Scientist: The target is a relaxase/mobilization nuclease domain-containing protein from Helicobacter bilis: MNEELTDRNIKALQESVKAVMDKHFYAHKYIQVLHTHQNNPHIHVVVNKRNMITHKKLHFKEKSDIRDFFTDIKNDFAIALNFHGLYYSNAQRVERESILSKSSFLDTIGHNDYYKDTIEQLDKDRDRLLKKRDNISKKTDILNDDLNDLQKQRDELQNIIDDIKSQELYFM

The starting design is a 72-residue minibinder: MTKKEFKKFIKKLEKFLEKRGYSVGFMSFNLFPDPIDLEENAKEILELAKLVTKSKEELEELKEAVEEFFKN

In silico complex, binder last:
């Protein structure tokens, strides 16, 4: 039983990685290697940054674009694993090792300031996402109130229709 | 190995490969959310980088660069 479950999990891992690579790295060459030690089966991928169709290298203009790209990969990997019955959060499953980051230029400018900029950007991104979450929550509350009001209006109208129909039947 | 040291290792490895015409990136996909040993991951990724190199000379240069990195 444990061996069969392990085989299912390894297959799920391989298929989920394939799904993510097919979606996010279409037309990129890559090599992947499965490792089963550490009690956590995992796959390492080395991907050619150059797209074989466009001949352009994978490039990110802003640090937030890199973060958004890897957030999409993490979410899609978690979704793919969920399809195989493995329900875990996305937060700790995909390690961004390095896919051409803008931060490589900061290694030549000022080492001490590099981490300060990264922390500041993360704080800004957190604040932006918190505001977006709050706005979505407010819109959801408004929509729920509107739906309730519409249901009340519908029920009132239906009662009026029913009353009219009962009067018609009475005279028949 | 700390997460900071691991990221430095990967950046140096990518830069080494880039200088030799290999424009590549590395990713790892974990089945479970449990922590993974970063030093073991670094060794596994180095083995993967060796698969990218085409010549014995490049392999020896890679080995020397990695050894120099871990001396620090």
């Amino acid at each position: 039983m444990n061996e069969e479950l392990t085989d299912r999990n390894i297959k799920a891992l391989q298929e989920s990685v394939k799904a993510v690579m097919d979606k996010h790295f279409y037309a990129h060459k890559y090599i992947q290697v499965l490792h089963t030690h550490q009690n956590n089966p995992h796959i390492h991928v080395v991907v050619n940054k150059r797209n074989m169709i466009t001949h352009k290298k994978l490039h990110f203009k802003e640090k937030s674009d890199i973060r958004d790209f890897f957030t999409d990969i993490k979410n899609d990997f978690a979704i793919a694993l969920n399809f195989h019955g493995l329900y875990y959060s996305n937060a700790q499953r995909v390690e961004r090792e390095s896919i051409l980051s803008k931060s490589s230029f900061l290694d030549t400018i000022g080492h001490n300031d590099y981490y300060k900029d990264t922390i500041e950007q993360l704080d800004k991104d957190r604040d932006r996402l918190l505001k977006k979450r709050d706005n979505i929550s407010k819109k959801t509350d408004i929509l729920n109130d509107d739906l309730n009001d519409l249901q009340k209006q519908r029920d009132e109208l239906q009662n009026i229709i029913d009353d009219i129909k009962s009067q018609e039947l009475y005279f028949m | 190995m700390t997460k900071k040291e691991f990221k430095k290792f990967i950046k140096k490895l990518e830069k080494f490969l880039e200088k030799r015409g290999y424009s590549v990136g590395f990713m790892s996909f974990n089945l479970f959310p449990d922590p993974i040993d970063l030093e073991e991951n670094a060794k596994e990724i180095l083995e993967l980088a060796k698969l990218v190199t085409k010549s014995k000379e490049e392999l020896e240069e890679l080995k020397e660069a990695v050894e120099e990195f871990f001396k620090n």

Where do they meet?

Colleague: The binder's strand pairs with target Ile43 to Val47, its following loop passes target Asn40 and Pro41, and its second helix covers a histidine-rich patch. All structures and binding effects here are model predictions, not experimental findings.

Scientist: What does p.Gly25Ile/p.Asn41Gln do?

Colleague: It is predicted to strengthen binding, and becomes the parent. On the strand, Ile25 keeps glycine's backbone pairing and adds a hydrophobic side chain against target Val47, Lys49 and Phe70. In the second helix, Gln41 reaches target His42 as well as His44. Either mutation could contribute.

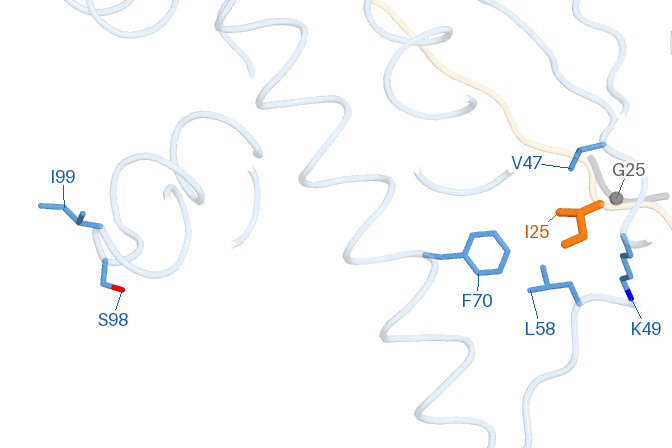
Close-up of p.Gly25Ile with target Val47, Lys49 and Phe70, showing the old side chain in gray, the new in orange and target residues in blue. Here and below, any dashes link polar atoms that lie close in one sampled model; the text counts only contacts that most of the models share.

Scientist: And p.Ile25Glu/p.Asn30Leu/p.Leu31Tyr/p.Glu44His?

Colleague: Predicted binding weakens sharply. Glu25 puts a charge beside target Phe70, and the loop's bulkier Tyr31 loses target Asn9, Leu13 and Asn40. In the helix, Glu44 hydrogen-bonds to target His35, His37, His42 and His44, whereas its replacement keeps only the His35 bond.

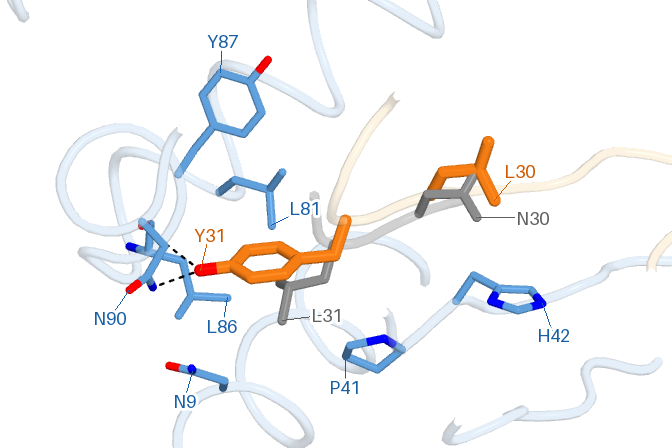
p.Asn30Leu/p.Leu31Tyr with target Pro41, His42 and Leu86.

Scientist: What about p.Asp37Gln/p.Glu40Tyr/p.Glu44Gln/p.Ile45Ser?

Colleague: This step is also expected to weaken binding greatly. Tyr40 gains hydrogen bonds to target His35 and His37, but Gln44 loses the glutamate's bonds and little Ser45 leaves target His44. Those losses probably outweigh the gain.

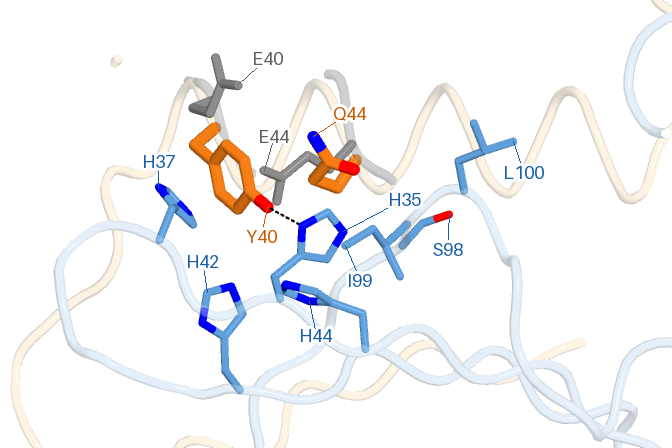
p.Glu40Tyr/p.Glu44Gln with target His35, His37, His42 and His44, the old binder overlaid on the new pose.

Scientist: How does p.Lys12Ala/p.Ser23Asp/p.Met27Leu/p.Pro35Leu fare?

Colleague: It strengthens predicted binding, so all four mutations enter the parent. Asp23 turns a hydrogen bond with target Lys57 into a salt bridge, displacing binder Glu18's. Leu27 stays against target Phe25 and Phe70 but leaves Met21, which binder Phe29 now touches. Leu35 rests against target Asn39 and Asn40, while position 12 remains outside the interface. No single mutation can take the credit.

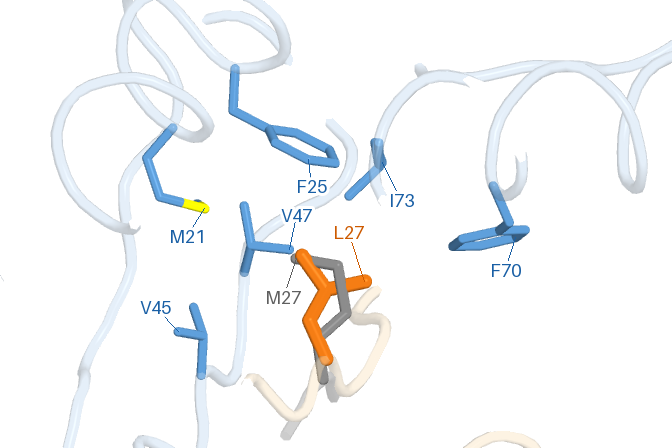
p.Met27Leu with target Met21, Phe25 and Phe70.

Scientist: Next, p.Pro33Leu/p.Gln41Arg?

Colleague: The prediction is weaker binding. Arg41 adds a hydrogen bond to target His42, but Leu33 loses proline's contact with target Tyr88, and binder Asn30 and Leu31 release target Asn40. Proline's rigid ring may help shape this loop.

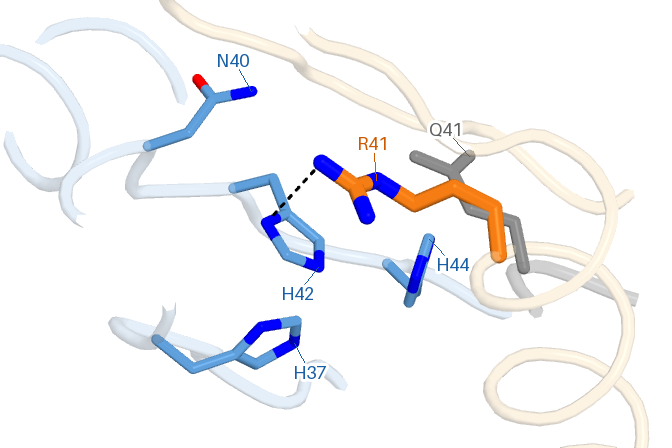
p.Gln41Arg with target Asn40, His42 and His44.

Scientist: And p.Val24Ile/p.Leu31Ala/p.Asp34Pro/p.Glu44Gln?

Colleague: Binding is predicted to weaken substantially. Ala31 retains target Leu81 but loses Asn9, Asn40, Pro41 and Leu86, backbone bonds included. Ile24 matches valine's contacts and Gln44 still bonds to target histidines this time, so the shortened side chain at 31 is my main suspect.

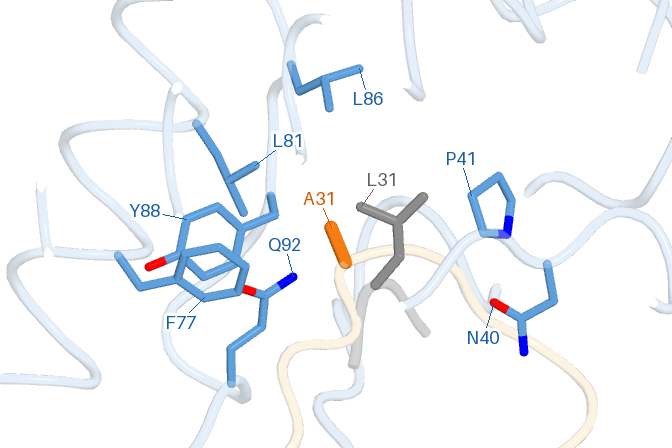
p.Leu31Ala with target Pro41, Leu81 and Leu86.

Scientist: What happens with p.Ile25Leu/p.Asn30Tyr/p.Glu40Ser/p.Glu44Leu?

Colleague: Modelled binding becomes much weaker. Leu44 still touches the target's histidines, but its side chain cannot hydrogen-bond to them. Tyr30 gives up the bond to target Asn40, and Leu25 loses target Val47. Nonpolar contact seems a poor substitute for those bonds.

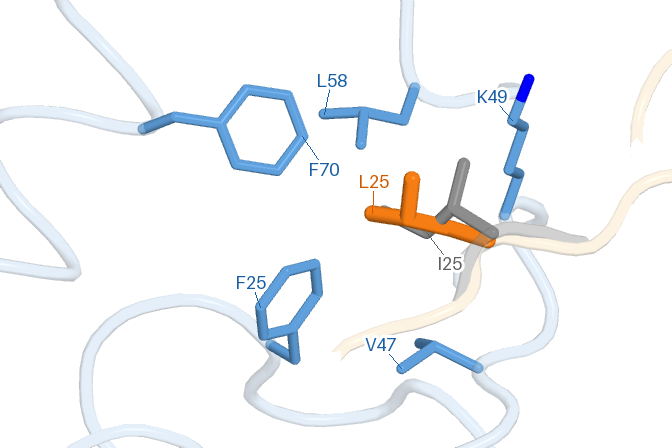
p.Ile25Leu with target Phe25, Val47 and Phe70.

Scientist: How about p.Ile25Phe/p.Leu48Phe?

Colleague: That is predicted to weaken binding. Both rings reach further, binder Phe25 to target Leu58 and Phe48, in the second helix, to target Gln32 and Val33. Binder Glu44 fits less closely against target His44, so crowding is possible, but the contacts give no clear explanation.

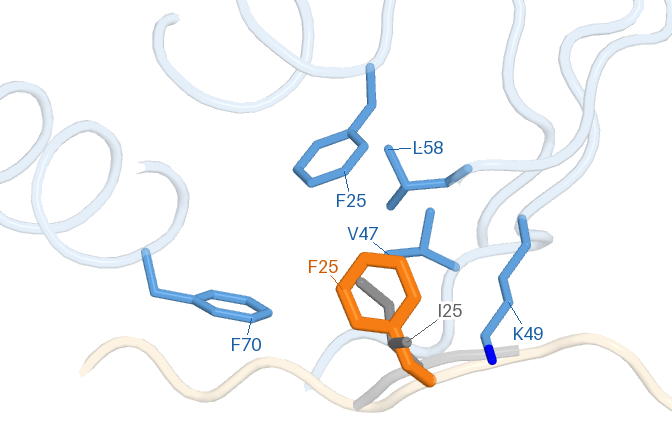
p.Ile25Phe with target Val47, Leu58 and Phe70.

Scientist: And p.Pro33Lys/p.Ile45Glu?

Colleague: Weaker binding is expected. Lys33 gains a hydrogen bond to target Ser89 and Glu45 one to target His44, but binder Ser28 loses its own bond to His44, and Ile25 slips from target Phe25 and Val47. The new charges may not repay that disturbance to the strand.

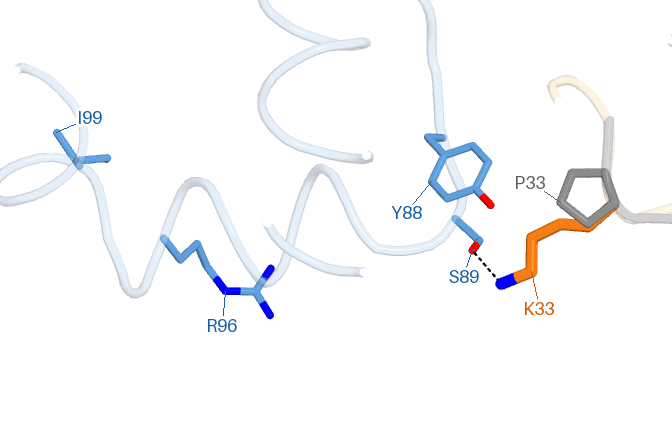
p.Pro33Lys with target Tyr88 and Ser89.

Scientist: What comes of p.Phe29Leu/p.Phe32Ile/p.Leu35Met/p.Glu44Lys?

Colleague: The step is predicted to weaken binding severely, and the pose shifts. The strand's Phe29 fills a hydrophobic pocket of target Val17, Val20, Met21, Val45, Ile73 and Phe77, of which the smaller leucine reaches only Val17 and Phe77. Lys44 also reverses the charge and loses the histidine bonds. Both changes are plausible causes.

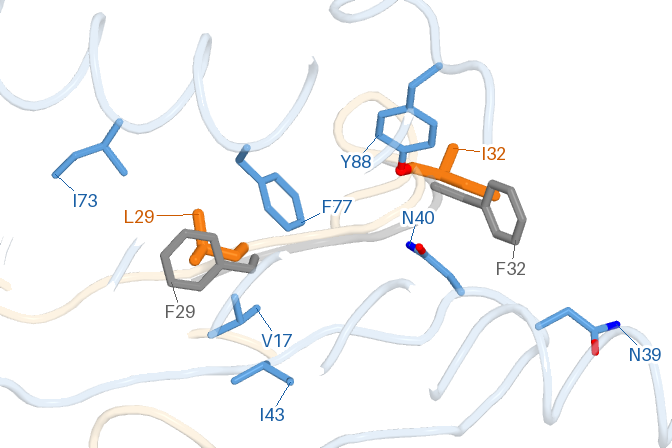
p.Phe29Leu/p.Phe32Ile with target Val17, Asn40, Ile73 and Phe77.

Scientist: And p.Asp23Gly/p.Phe32Met?

Colleague: Predicted binding is essentially unchanged, and the parent stays. Gly23 loses the salt bridge to target Lys57 and Met32 loses target Pro41, yet both keep their backbone bonds, to target Lys49 and Asn40 respectively. Neither original side chain appears essential.

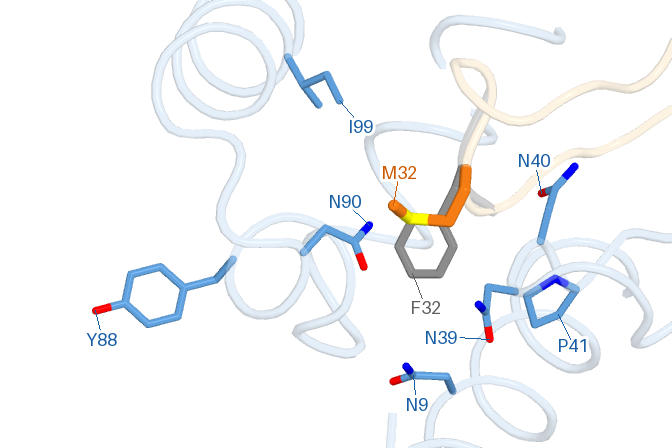
p.Phe32Met with target Asn39, Asn40 and Pro41.

Scientist: What about p.Phe29Lys/p.Leu31Arg?

Colleague: This greatly weakens predicted binding. The binder adopts a different pose, with both residues bonding to the backbone of target Ser89 instead of Ile43 and Pro41. Burying charges in their former hydrophobic sites would presumably cost too much.

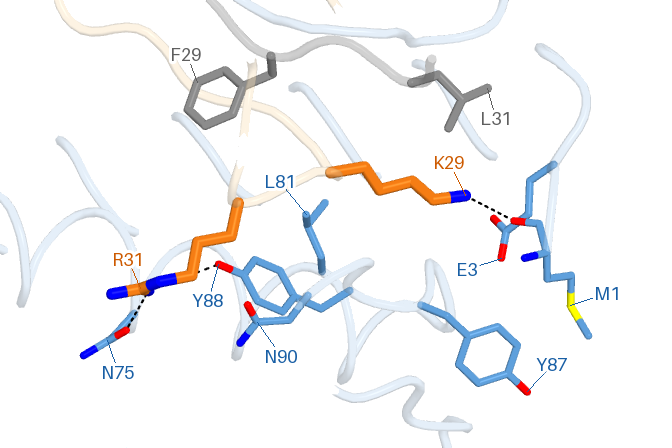
p.Phe29Lys/p.Leu31Arg with target Asn75, Tyr88 and Asn90, the old binder overlaid on the new pose.

Scientist: And p.Ile25Gln/p.Pro33Phe/p.Glu44Asp/p.Leu48Gln?

Colleague: Again the prediction is far weaker binding. Asp44 keeps the charge but loses the histidine bonds, perhaps because it is too short. Polar Gln25 loses target Phe25, and Gln48 trades target Ile31 and Val45 for a hydrogen bond to the target backbone. Phe33 still touches target Tyr88.

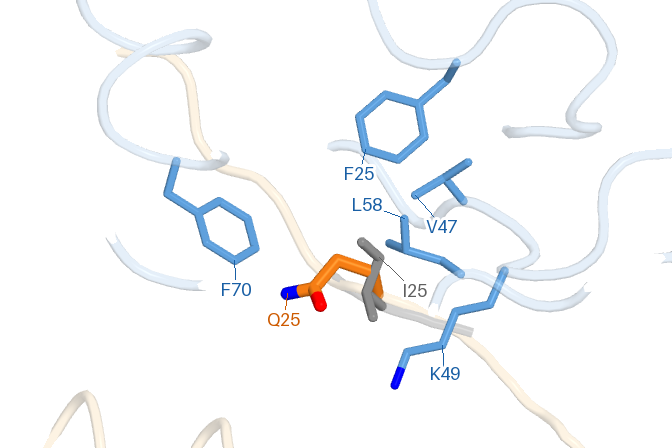
p.Ile25Gln with target Phe25, Val47 and Phe70.

Scientist: How does p.Leu27Arg/p.Ser28Gly do?

Colleague: It is expected to weaken binding. Arg27 keeps the strand pairing but loses target Phe25 and brings a charge near Phe70. Gly28 cannot make serine's hydrogen bond to target His44, and may loosen the strand.

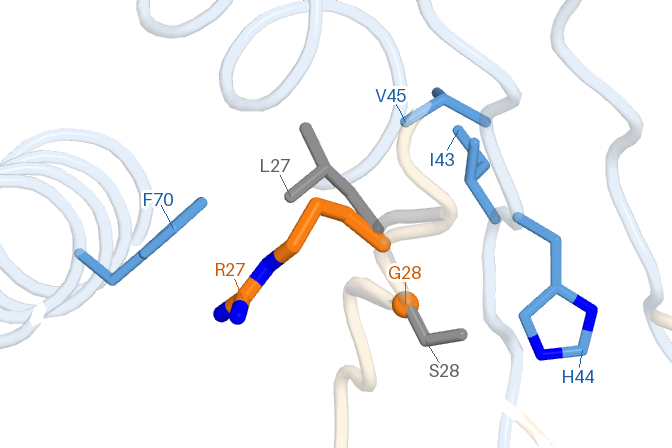
p.Leu27Arg/p.Ser28Gly with target His44, Val45 and Phe70, the old binder overlaid on the new pose.

Scientist: What of p.Phe29Tyr/p.Phe32Asp/p.Glu40Arg/p.Leu48Ala?

Colleague: Binding weakens in the prediction. Tyr29 keeps the pocket contacts, although burying its hydroxyl may carry a cost. Ala48 largely withdraws from the target's sheet, and Asp32 retains only its backbone bond to target Asn40. Arg40's new bond to target His37 apparently cannot compensate.

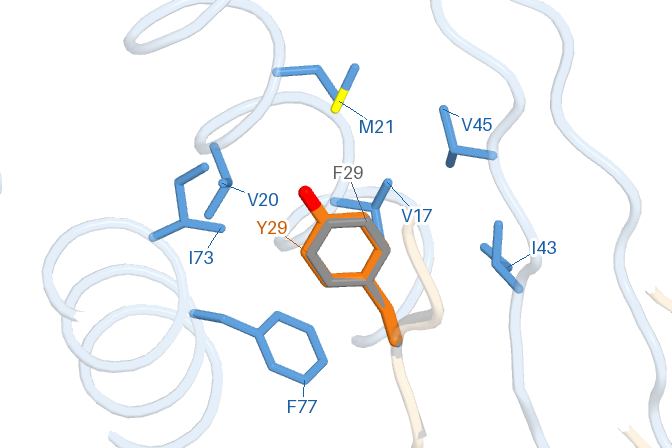
p.Phe29Tyr with target Val17, Met21, Ile73 and Phe77.

Scientist: And p.Phe26His/p.Asn30Ser/p.Leu31Glu/p.Asp37Glu?

Colleague: These mutations are predicted to weaken binding considerably. Glu31 keeps only target Leu86 and loses the backbone bonds to Asn40 and Pro41, suggesting that charge suits this niche poorly. His26 moves from target Val46 to His44, while Ser30 preserves asparagine's contacts.

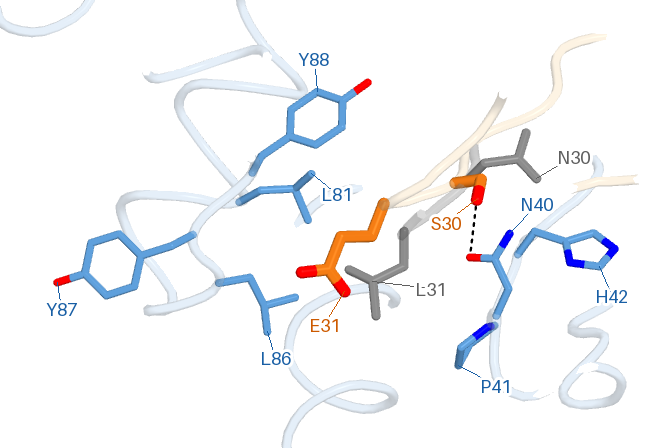
p.Asn30Ser/p.Leu31Glu with target Asn40, Pro41 and Leu86.

Scientist: Which design is best overall?

Colleague: The parent from step four, carrying p.Lys12Ala/p.Ser23Asp/p.Gly25Ile/p.Met27Leu/p.Pro35Leu/p.Asn41Gln. It has a confidently modelled interface and is predicted to bind far more strongly than the start: MTKKEFKKFIKALEKFLEKRGYDVIFLSFNLFPDLIDLEEQAKEILELAKLVTKSKEELEELKEAVEEFFKN

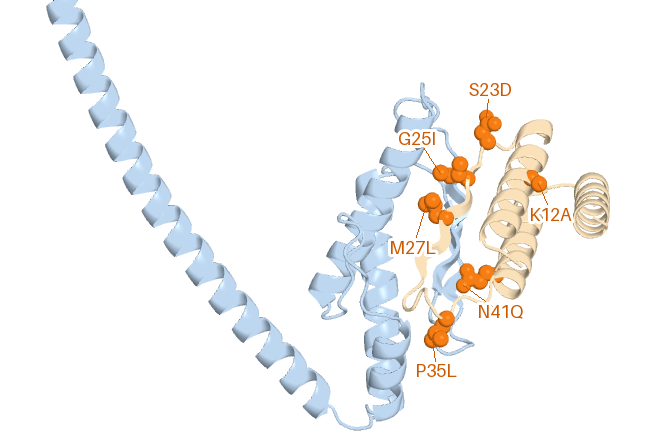
The final complex, with the target pale blue, the binder pale orange and side chains differing from the start as orange spheres.

Scientist: So what does this target want from a binder?

Colleague: The mutations come in groups, so each preference is an inference. The predictions favor a paired strand with hydrophobic side chains on one face: Ile25 and Leu27 by target Phe70, and Phe29 filling the pocket between target Val17 and Phe77. In the binder's loop, they favor Leu31 against target Pro41, Leu81 and Leu86, followed by a rigid Pro33.

For the target's histidines, they favor binder Ser28 and Glu44, with glutamate's reach and hydrogen bonding, flanked by nonpolar Ile45 and medium-sized Leu48. Binder positions 23 and 32 look more tolerant. Avoid charges at 25, 27, 29 and 31, smaller side chains at 29, 31 and 48, replacing Glu44, and adding bulk or peripheral hydrogen bonds at the expense of these central contacts.